# A nanobody against a helix-turn-helix protein

Target, a helix-turn-helix domain-containing protein from Selenomonadaceae (possibly a single domain): MNRIKELRTVKHLTQEELGHILNVQKAAISKYENGRAEPSVDVLKKLSALFGVSSDYILGISPNDTPDASPAPSTAAAPSITPQDRELLRKYHELDQRGRQAVLDTIEREHSYTAPKVEDTGT

Starting nanobody: QVQLQESGGGLVQPGGSLRLSCIASGRTDGINWMGWFRQVPGKERTFVSGIFFADGSAYYVNSVKGRFTISRDRAKNTVYLQMNSLKPEDTAVYYCAASSFGSIAFYWGQGTQVTVSS

Here is the predicted structure of the unmutated complex.
């Protein structure tokens, strides 16, 4: 069972509004939510981007609501998850929701200290 | 945590134009979609337009196609809504929304009032 209805509801979107965002009809959204049709790969990619979760989570394959970092569109094509990365992710996923949020808040705070280059180059 | 700040609302005559801006601040590096919703008092908030940050694909509700244009400035984490040929039925509070990886709910701004009246 997919999670499209749950995710849409959390985002406070109607089926019609989600259809507008995905460029499909409201009826198509209803069929996806009821399991009477499967979204195409293109629709699934847009759902993943819109909802901020992995396609596997949307399809109900993954039980976690926290996606791994998106594959980098960098020059490196191969996956680069080290054993230390795997252990970090394993421990993160074992946390309750409060603990996961605390880790994310800390990462966000520390990342902000690495100073985005946008202000130096974007004006 | 992401904070959204709208600007550019105001009073305008039918046929006029306004440009809304929404600046995202805080933890913005995961933002992958931003958009605009609007709400008339006593009615449900409805989608107006949205844009995917990676490829710039833009989407519009049918009632604003051809009149409104959404755009993004990735360097400034800002989305714009150029509203042309405004009609009285466009009168609403316009809310900016953003989606980010790792956040299930949208982030929302406080809203900016747009009033189209002769």

The site centres on the target's helical residues V10, K11, E17, H20, I21, K46, A49 and L50, and its loop residues L13, N23 and G52. The nanobody meets it with its CDR loops and part of its framework. Numbering is sequential along each chain, not by an antibody scheme, and residues belong to the binder unless marked as the target's.

Every effect described here is judged from a computer-modelled complex, so neither structures nor outcomes are measured. Each mutant is made from, and compared with, the incumbent: the best design so far, initially the starting nanobody.

## CDR1 and CDR3 around target K11, L50 and G52

Mutant 1. W33 in CDR1 rests against target I21 and L50, and F106 in CDR3 against target K11, L13 and L50. Is the binder worse after W33->F + F106->L?

Prediction: Yes, it binds worse, and no reliable pose emerges. Both replacements shrink a hydrophobic side chain, possibly leaving gaps around target L50.

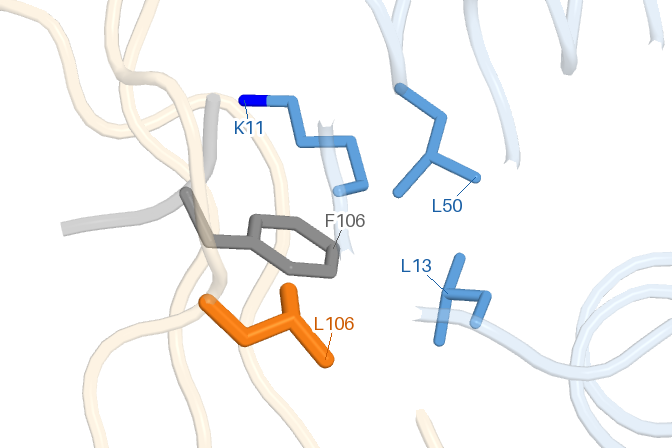
F106->L near target K11, L13 and L50, with the old side chain gray, the new one orange and target residues blue. Throughout, dashed lines are the polar contacts of just the one model drawn; only those that persist from model to model count as bonds in the text.

Mutant 2. N32 in CDR1 contacts target A49 and hydrogen-bonds to its backbone. S99 in CDR3 hydrogen-bonds to target K11 and the target's L50 backbone. Would N32->H + S99->G tighten or loosen the grip?

Prediction: Loosen it greatly. The model cannot place this mutant confidently. Glycine lacks serine's hydroxyl and histidine is bulkier than asparagine, so either could disrupt bonding to the target backbone.

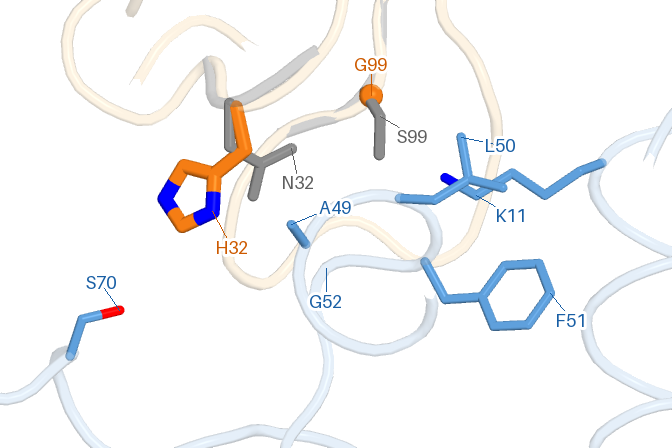
N32->H + S99->G overlaid on the earlier pose, near target K11, A49 and L50.

Mutant 3. G102 in CDR3 forms a backbone-to-backbone hydrogen bond with target G52. Does the binder bind better with G102->R?

Prediction: No, worse, with an uncertain pose. This close approach may need glycine's tiny size or backbone flexibility.

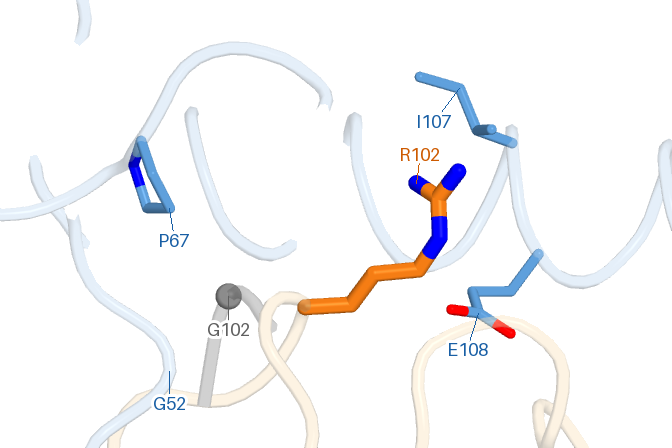
G102->R overlaid on the earlier pose, near target G52, P67 and E108.

Mutant 4. R27 in CDR1 has no consistent target contact, while F101 in CDR3 lies against target G52. Is the binder worse after R27->K + F101->I?

Prediction: Yes, it binds worse. No dependable pose shows why. Lysine keeps the positive charge, while isoleucine trades a flat ring for a branched chain.

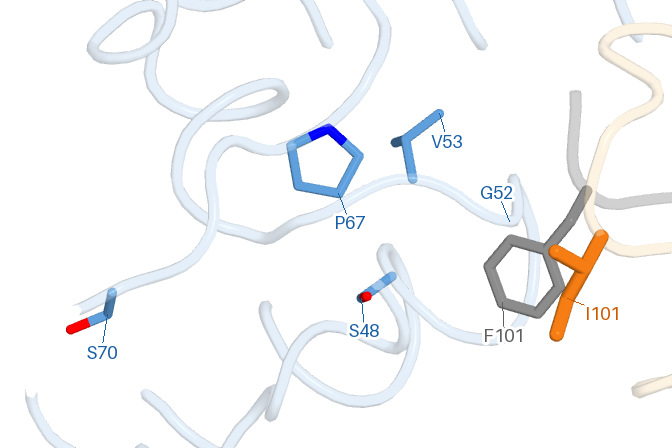
F101->I near target S48, G52 and V53.

Mutant 5. S99 bonds to target K11 and L50, which F106 also touches, along with target L13. Would S99->W + F106->I tighten or loosen the grip?

Prediction: Loosen it greatly, leaving the pose unresolved. Tryptophan probably cannot fit serine's niche, and isoleucine may cover less of the neighbouring patch.

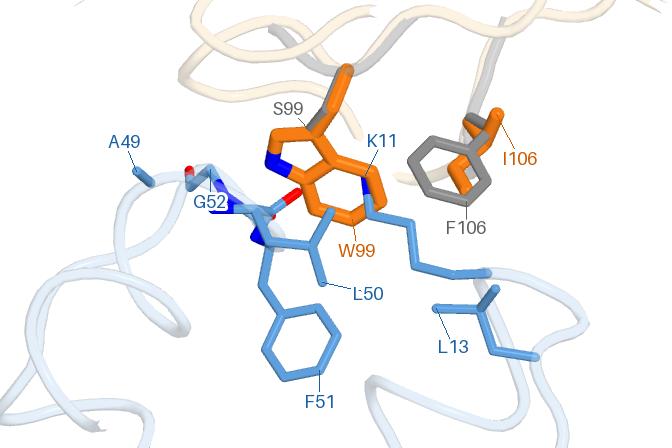
S99->W + F106->I overlaid on the earlier pose, near target K11, L13 and L50.

Mutant 6. R27 makes no lasting contact, whereas S99 hydrogen-bonds to target K11 and L50. Does the binder bind better with R27->Y + S99->M?

Prediction: No, far worse, without a trustworthy pose. Glycine, tryptophan and methionine all lack serine's hydroxyl, suggesting that it matters at 99, although each came with another replacement.

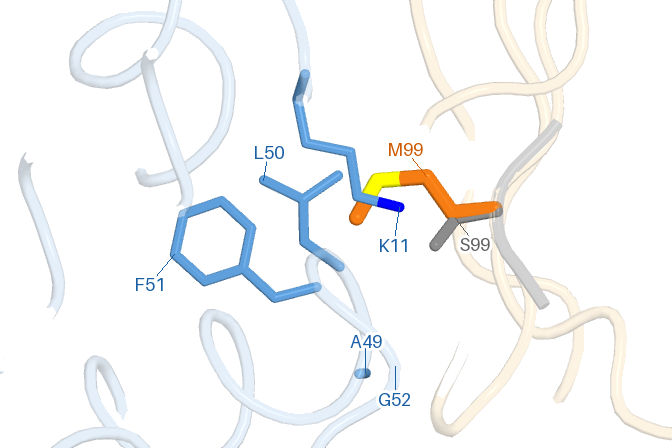
S99->M overlaid on the earlier pose, near target K11, L50 and F51.

Mutant 7. The F101 ring sits against target G52. Is the binder worse after F101->I alone?

Prediction: No, it binds about the same, and the incumbent stays. The pose moves and I101 only grazes target G52, so the ring seems dispensable. This points to R27->K, alone or in combination, as the problem in mutant 4.

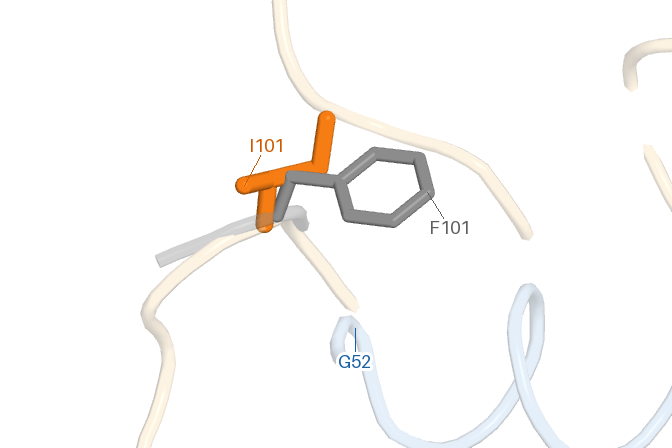
F101->I near target G52, with the old binder overlaid on the new pose.

Mutant 8. D29 in CDR1 has no regular target contact. I104 in CDR3 touches target V10 and hydrogen-bonds through its backbone to target K11. Would D29->Y + I104->W tighten or loosen the grip?

Prediction: Loosen it. The placement is uncertain, but tryptophan may be too bulky beside target V10. An effect of D29->Y cannot be excluded.

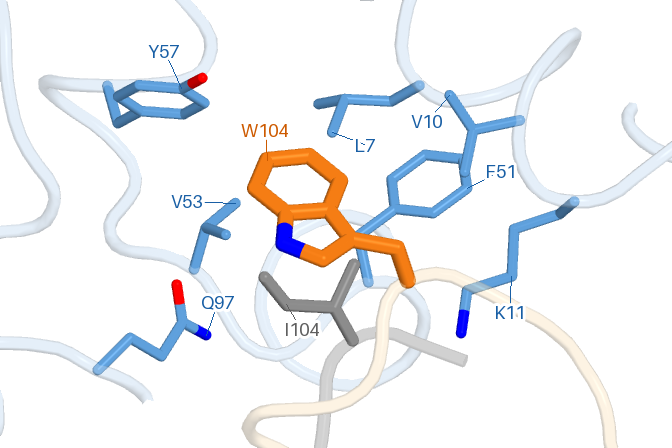
I104->W near target L7, V10 and K11.

Mutant 9. G102 pairs with the backbone of target G52, and I104 contacts target V10 and K11. Does the binder bind better with G102->S + I104->T?

Prediction: No, worse, and no convincing pose appears. Even serine may hinder the backbone pairing, while threonine offers target V10 less hydrophobic surface.

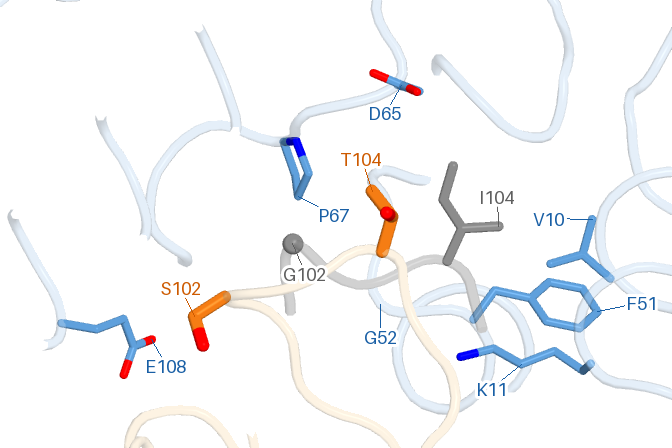
G102->S + I104->T overlaid on the earlier pose, near target V10, K11 and G52.

## CDR2 and CDR1 along target I21, K46 and A49

Mutant 10. G30 in CDR1 has no stable target contact. Y59 in CDR2 leans on target I21 and N23 and hydrogen-bonds to target K46. Is the binder worse after G30->R + Y59->H?

Prediction: No, it binds far better and becomes the incumbent. In the shifted pose, H59 retains only the target I21 contact, and R30 has no persistent partner. These contacts do not explain the gain, and neither replacement can take sole credit.

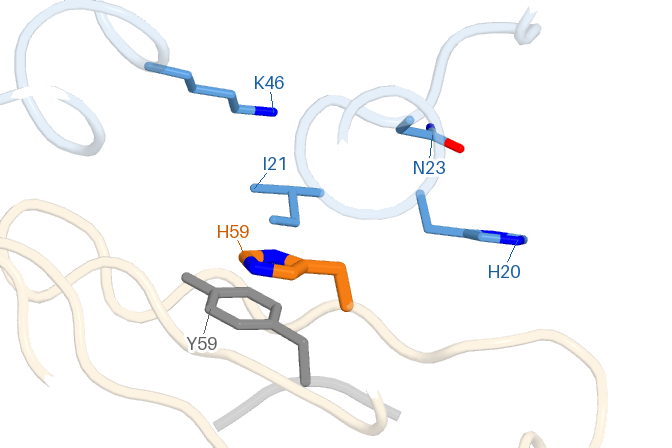
Y59->H near target H20, I21, N23 and K46.

Mutant 11. F52 in CDR2 spans target I21, K46, A49 and L50. S99 now nestles against target L50, besides bonding to its backbone and to target K11. Would F52->L + S99->G tighten or loosen the grip?

Prediction: Loosen it greatly. There is no reliable pose, but both replacements remove atoms that met target L50, a plausible cause.

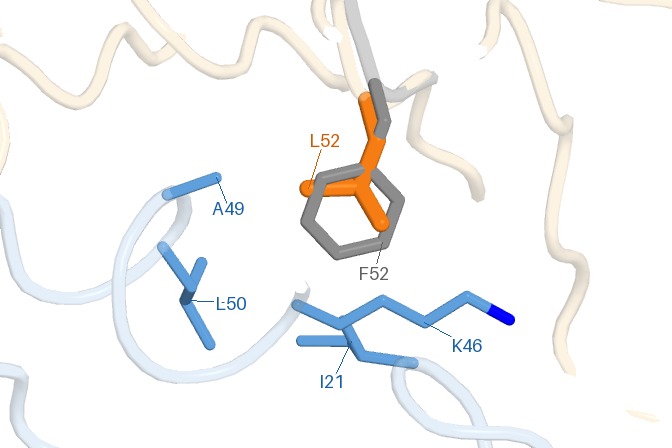
F52->L overlaid on the earlier pose, near target I21, K46, A49 and L50.

Mutant 12. In the incumbent, N32 touches target A49 but no longer hydrogen-bonds to it. Does the binder bind better with N32->T?

Prediction: Yes, better, making this the new incumbent. The pose adjusts, and T32 both touches target A49 and bonds to its backbone. Threonine's short, hydroxyl-bearing side chain seems well suited to that spot. S99 loses its bond to target K11, which therefore appears nonessential.

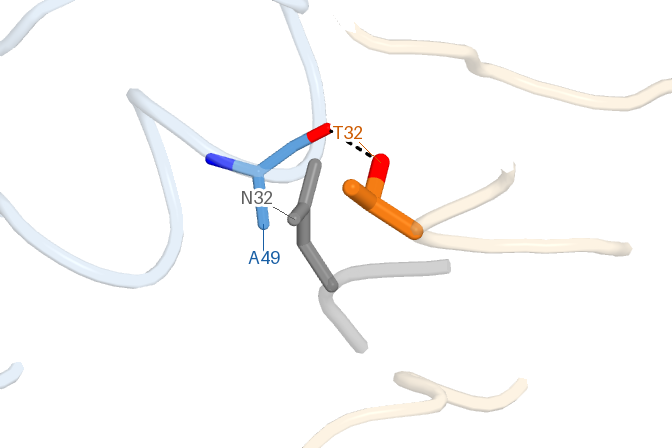
N32->T beside target A49.

## The target's G52 loop and neighbouring hydrophobic patches

Mutant 13. R30 just brushes target P67, and G102 bonds to the backbone of target G52. Is the binder worse after R30->K + G102->I?

Prediction: Yes, it binds worse. The binder repositions, and neither new residue holds a target contact. H59 and the Y60 backbone pick up target H20, apparently without compensating. The lost bond to target G52 fits a need for glycine at 102, though R30->K may contribute.

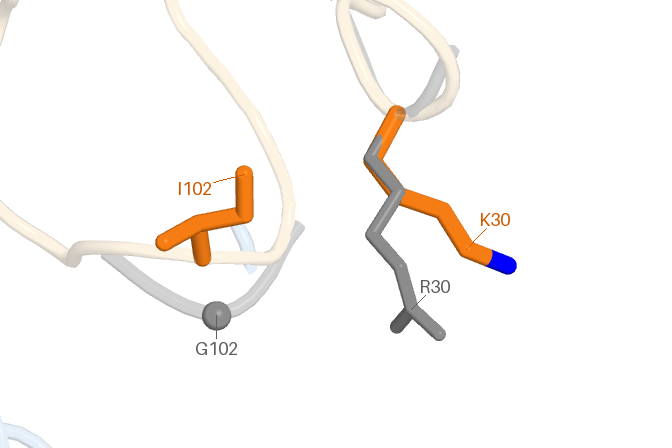
R30->K + G102->I, with the old binder overlaid on the new pose and no target residue close enough to draw.

Mutant 14. F52 covers target I21, K46, A49 and L50, and F101 meets target G52. Would F52->L + F101->P tighten or loosen the grip?

Prediction: Loosen it greatly. In the altered pose, L52 keeps only target K46, and P101 scarcely reaches target G52. Lost hydrophobic packing is a likely cause, and proline may also distort CDR3.

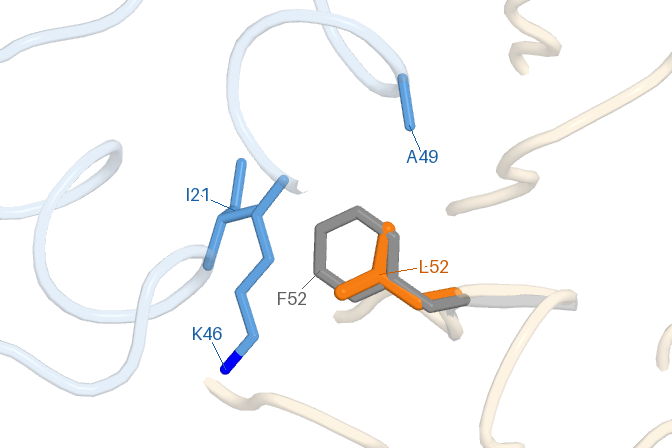
F52->L near target I21, K46 and A49, with the old binder overlaid on the new pose.

Mutant 15. F101 contacts target G52, while F106 covers target K11, L13 and L50. Does the binder bind better with F101->M + F106->R?

Prediction: No, far worse. As the pose shifts, M101 keeps target G52 and joins I104 against target V53, and H59 and Y60 reach target H20. R106, however, loses target L13 and L50 and puts positive charge beside target K11. Repulsion and lost packing probably outweigh the added contacts.

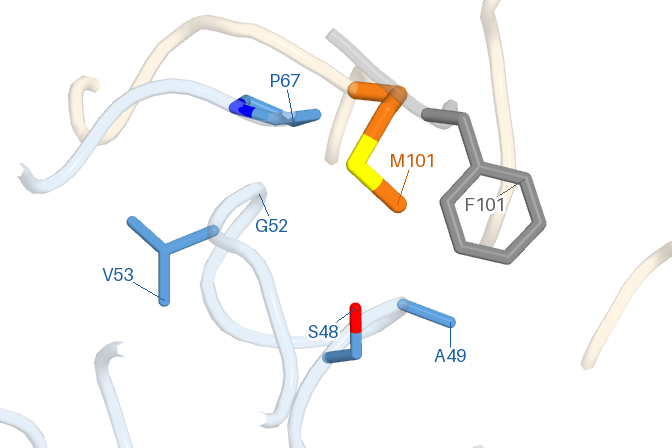
F101->M near target A49, G52 and V53.

## CDR2 and CDR3 on either side of target L50

Mutant 16. H59 lies against target I21 and now bonds to its backbone. S103 in CDR3 skims target K11, F51 and G52. Is the binder worse after H59->G + S103->N?

Prediction: No, it binds better and takes over as incumbent. N103 skims the same residues, and G59 only grazes target H20, I21 and N23. In the new pose, W33 regains target I21, F52 reaches target L22, and S57 hydrogen-bonds to target K46. Removing bulk at 59 may let CDR2 settle closer, but neither replacement is tested alone.

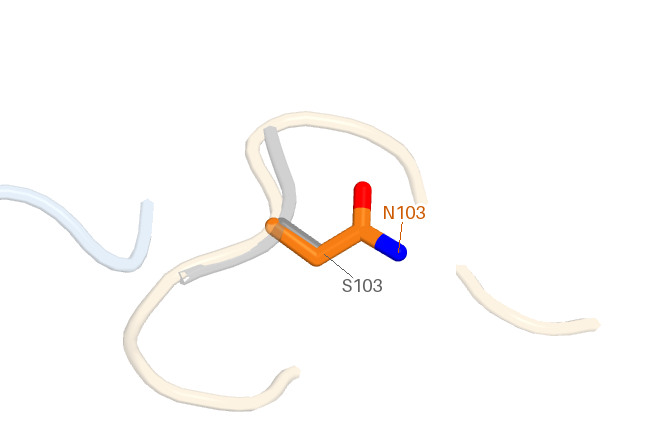
S103->N, with the old binder overlaid on the new pose and no target residue close enough to draw.

Mutant 17. F52 now spans target I21, L22, K46, A49 and L50, while F101 rests on target G52. Would F52->I + F101->N tighten or loosen the grip?

Prediction: Loosen it. The binder shifts, I52 retains only target K46 and A49, and N101 hardly meets target G52. S57 loses its bond to target K46, and S99 its packing against target L50. Like leucine, isoleucine seems unable to match the ring's reach at 52, though asparagine may share responsibility.

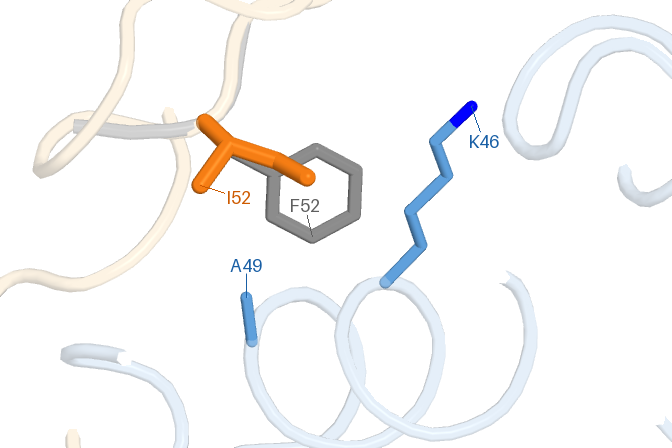
F52->I near target K46 and A49, with the old binder overlaid on the new pose.

Mutant 18. F101 still lies against target G52. Does the binder bind better with F101->L?

Prediction: No, about the same, so the incumbent stays. The pose moves and L101 makes only glancing contact with target G52, again suggesting that this ring contributes little.

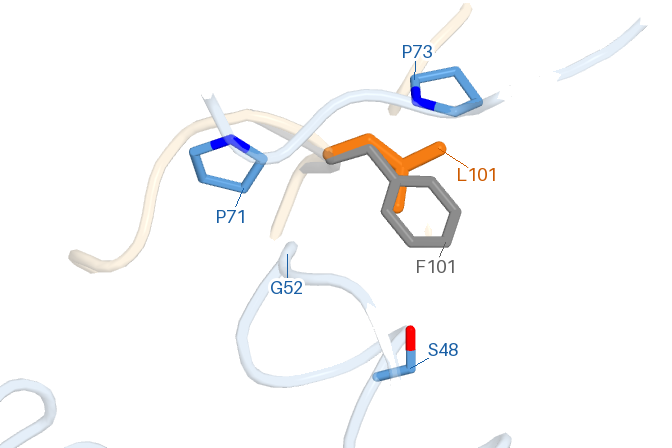
F101->L near target S48, G52, P71 and P73, with the old binder overlaid on the new pose.

## The whole interface

The best design is mutant 16, which carries G30->R + N32->T + Y59->G + S103->N. It is predicted to bind far better than the starting nanobody, with a confidently modelled interface.

Final nanobody: QVQLQESGGGLVQPGGSLRLSCIASGRTDRITWMGWFRQVPGKERTFVSGIFFADGSAGYVNSVKGRFTISRDRAKNTVYLQMNSLKPEDTAVYYCAASSFGNIAFYWGQGTQVTVSS

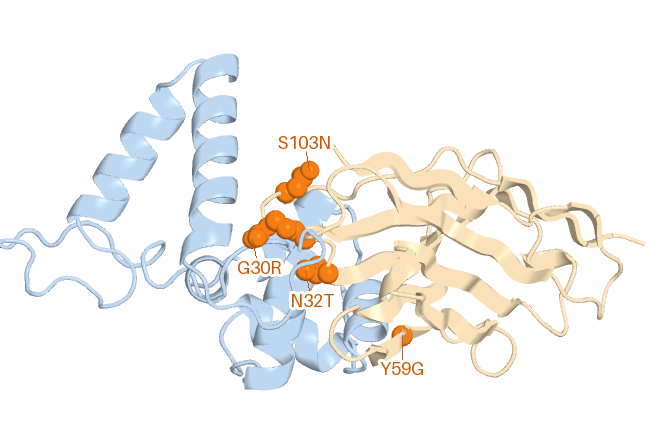
The final complex, with the target pale blue, the binder pale orange and side chains that differ from the start as orange spheres.

The predictions favor aromatic cover for the target's hydrophobic patches: W33 on target I21 and L50, F52 across target I21, L22, K46, A49 and L50, and F106 on target K11, L13 and L50. I104 adds packing against target V10. Framework F37 and F47, never varied, cover target L13 and the target's E17-to-I21 stretch.

They also favor small residues where the target offers its backbone: T32 at target A49, S99 at target L50 and G102 at target G52. Less bulk than tyrosine appears preferable at 59. In the final model, S57 bonds to target K46, the A58 and Y60 backbones bond to target N23 and H20, and R27 forms a salt bridge with target E108. Position 101 tolerates isoleucine or leucine.

The predictions discourage shrinking the aromatics at 33, 52 and 106, replacing S99 or I104, adding a side chain at 102, and placing positive charge beside target K11. Most of these warnings come from paired replacements, so they are firmer for the pairs than for any single position.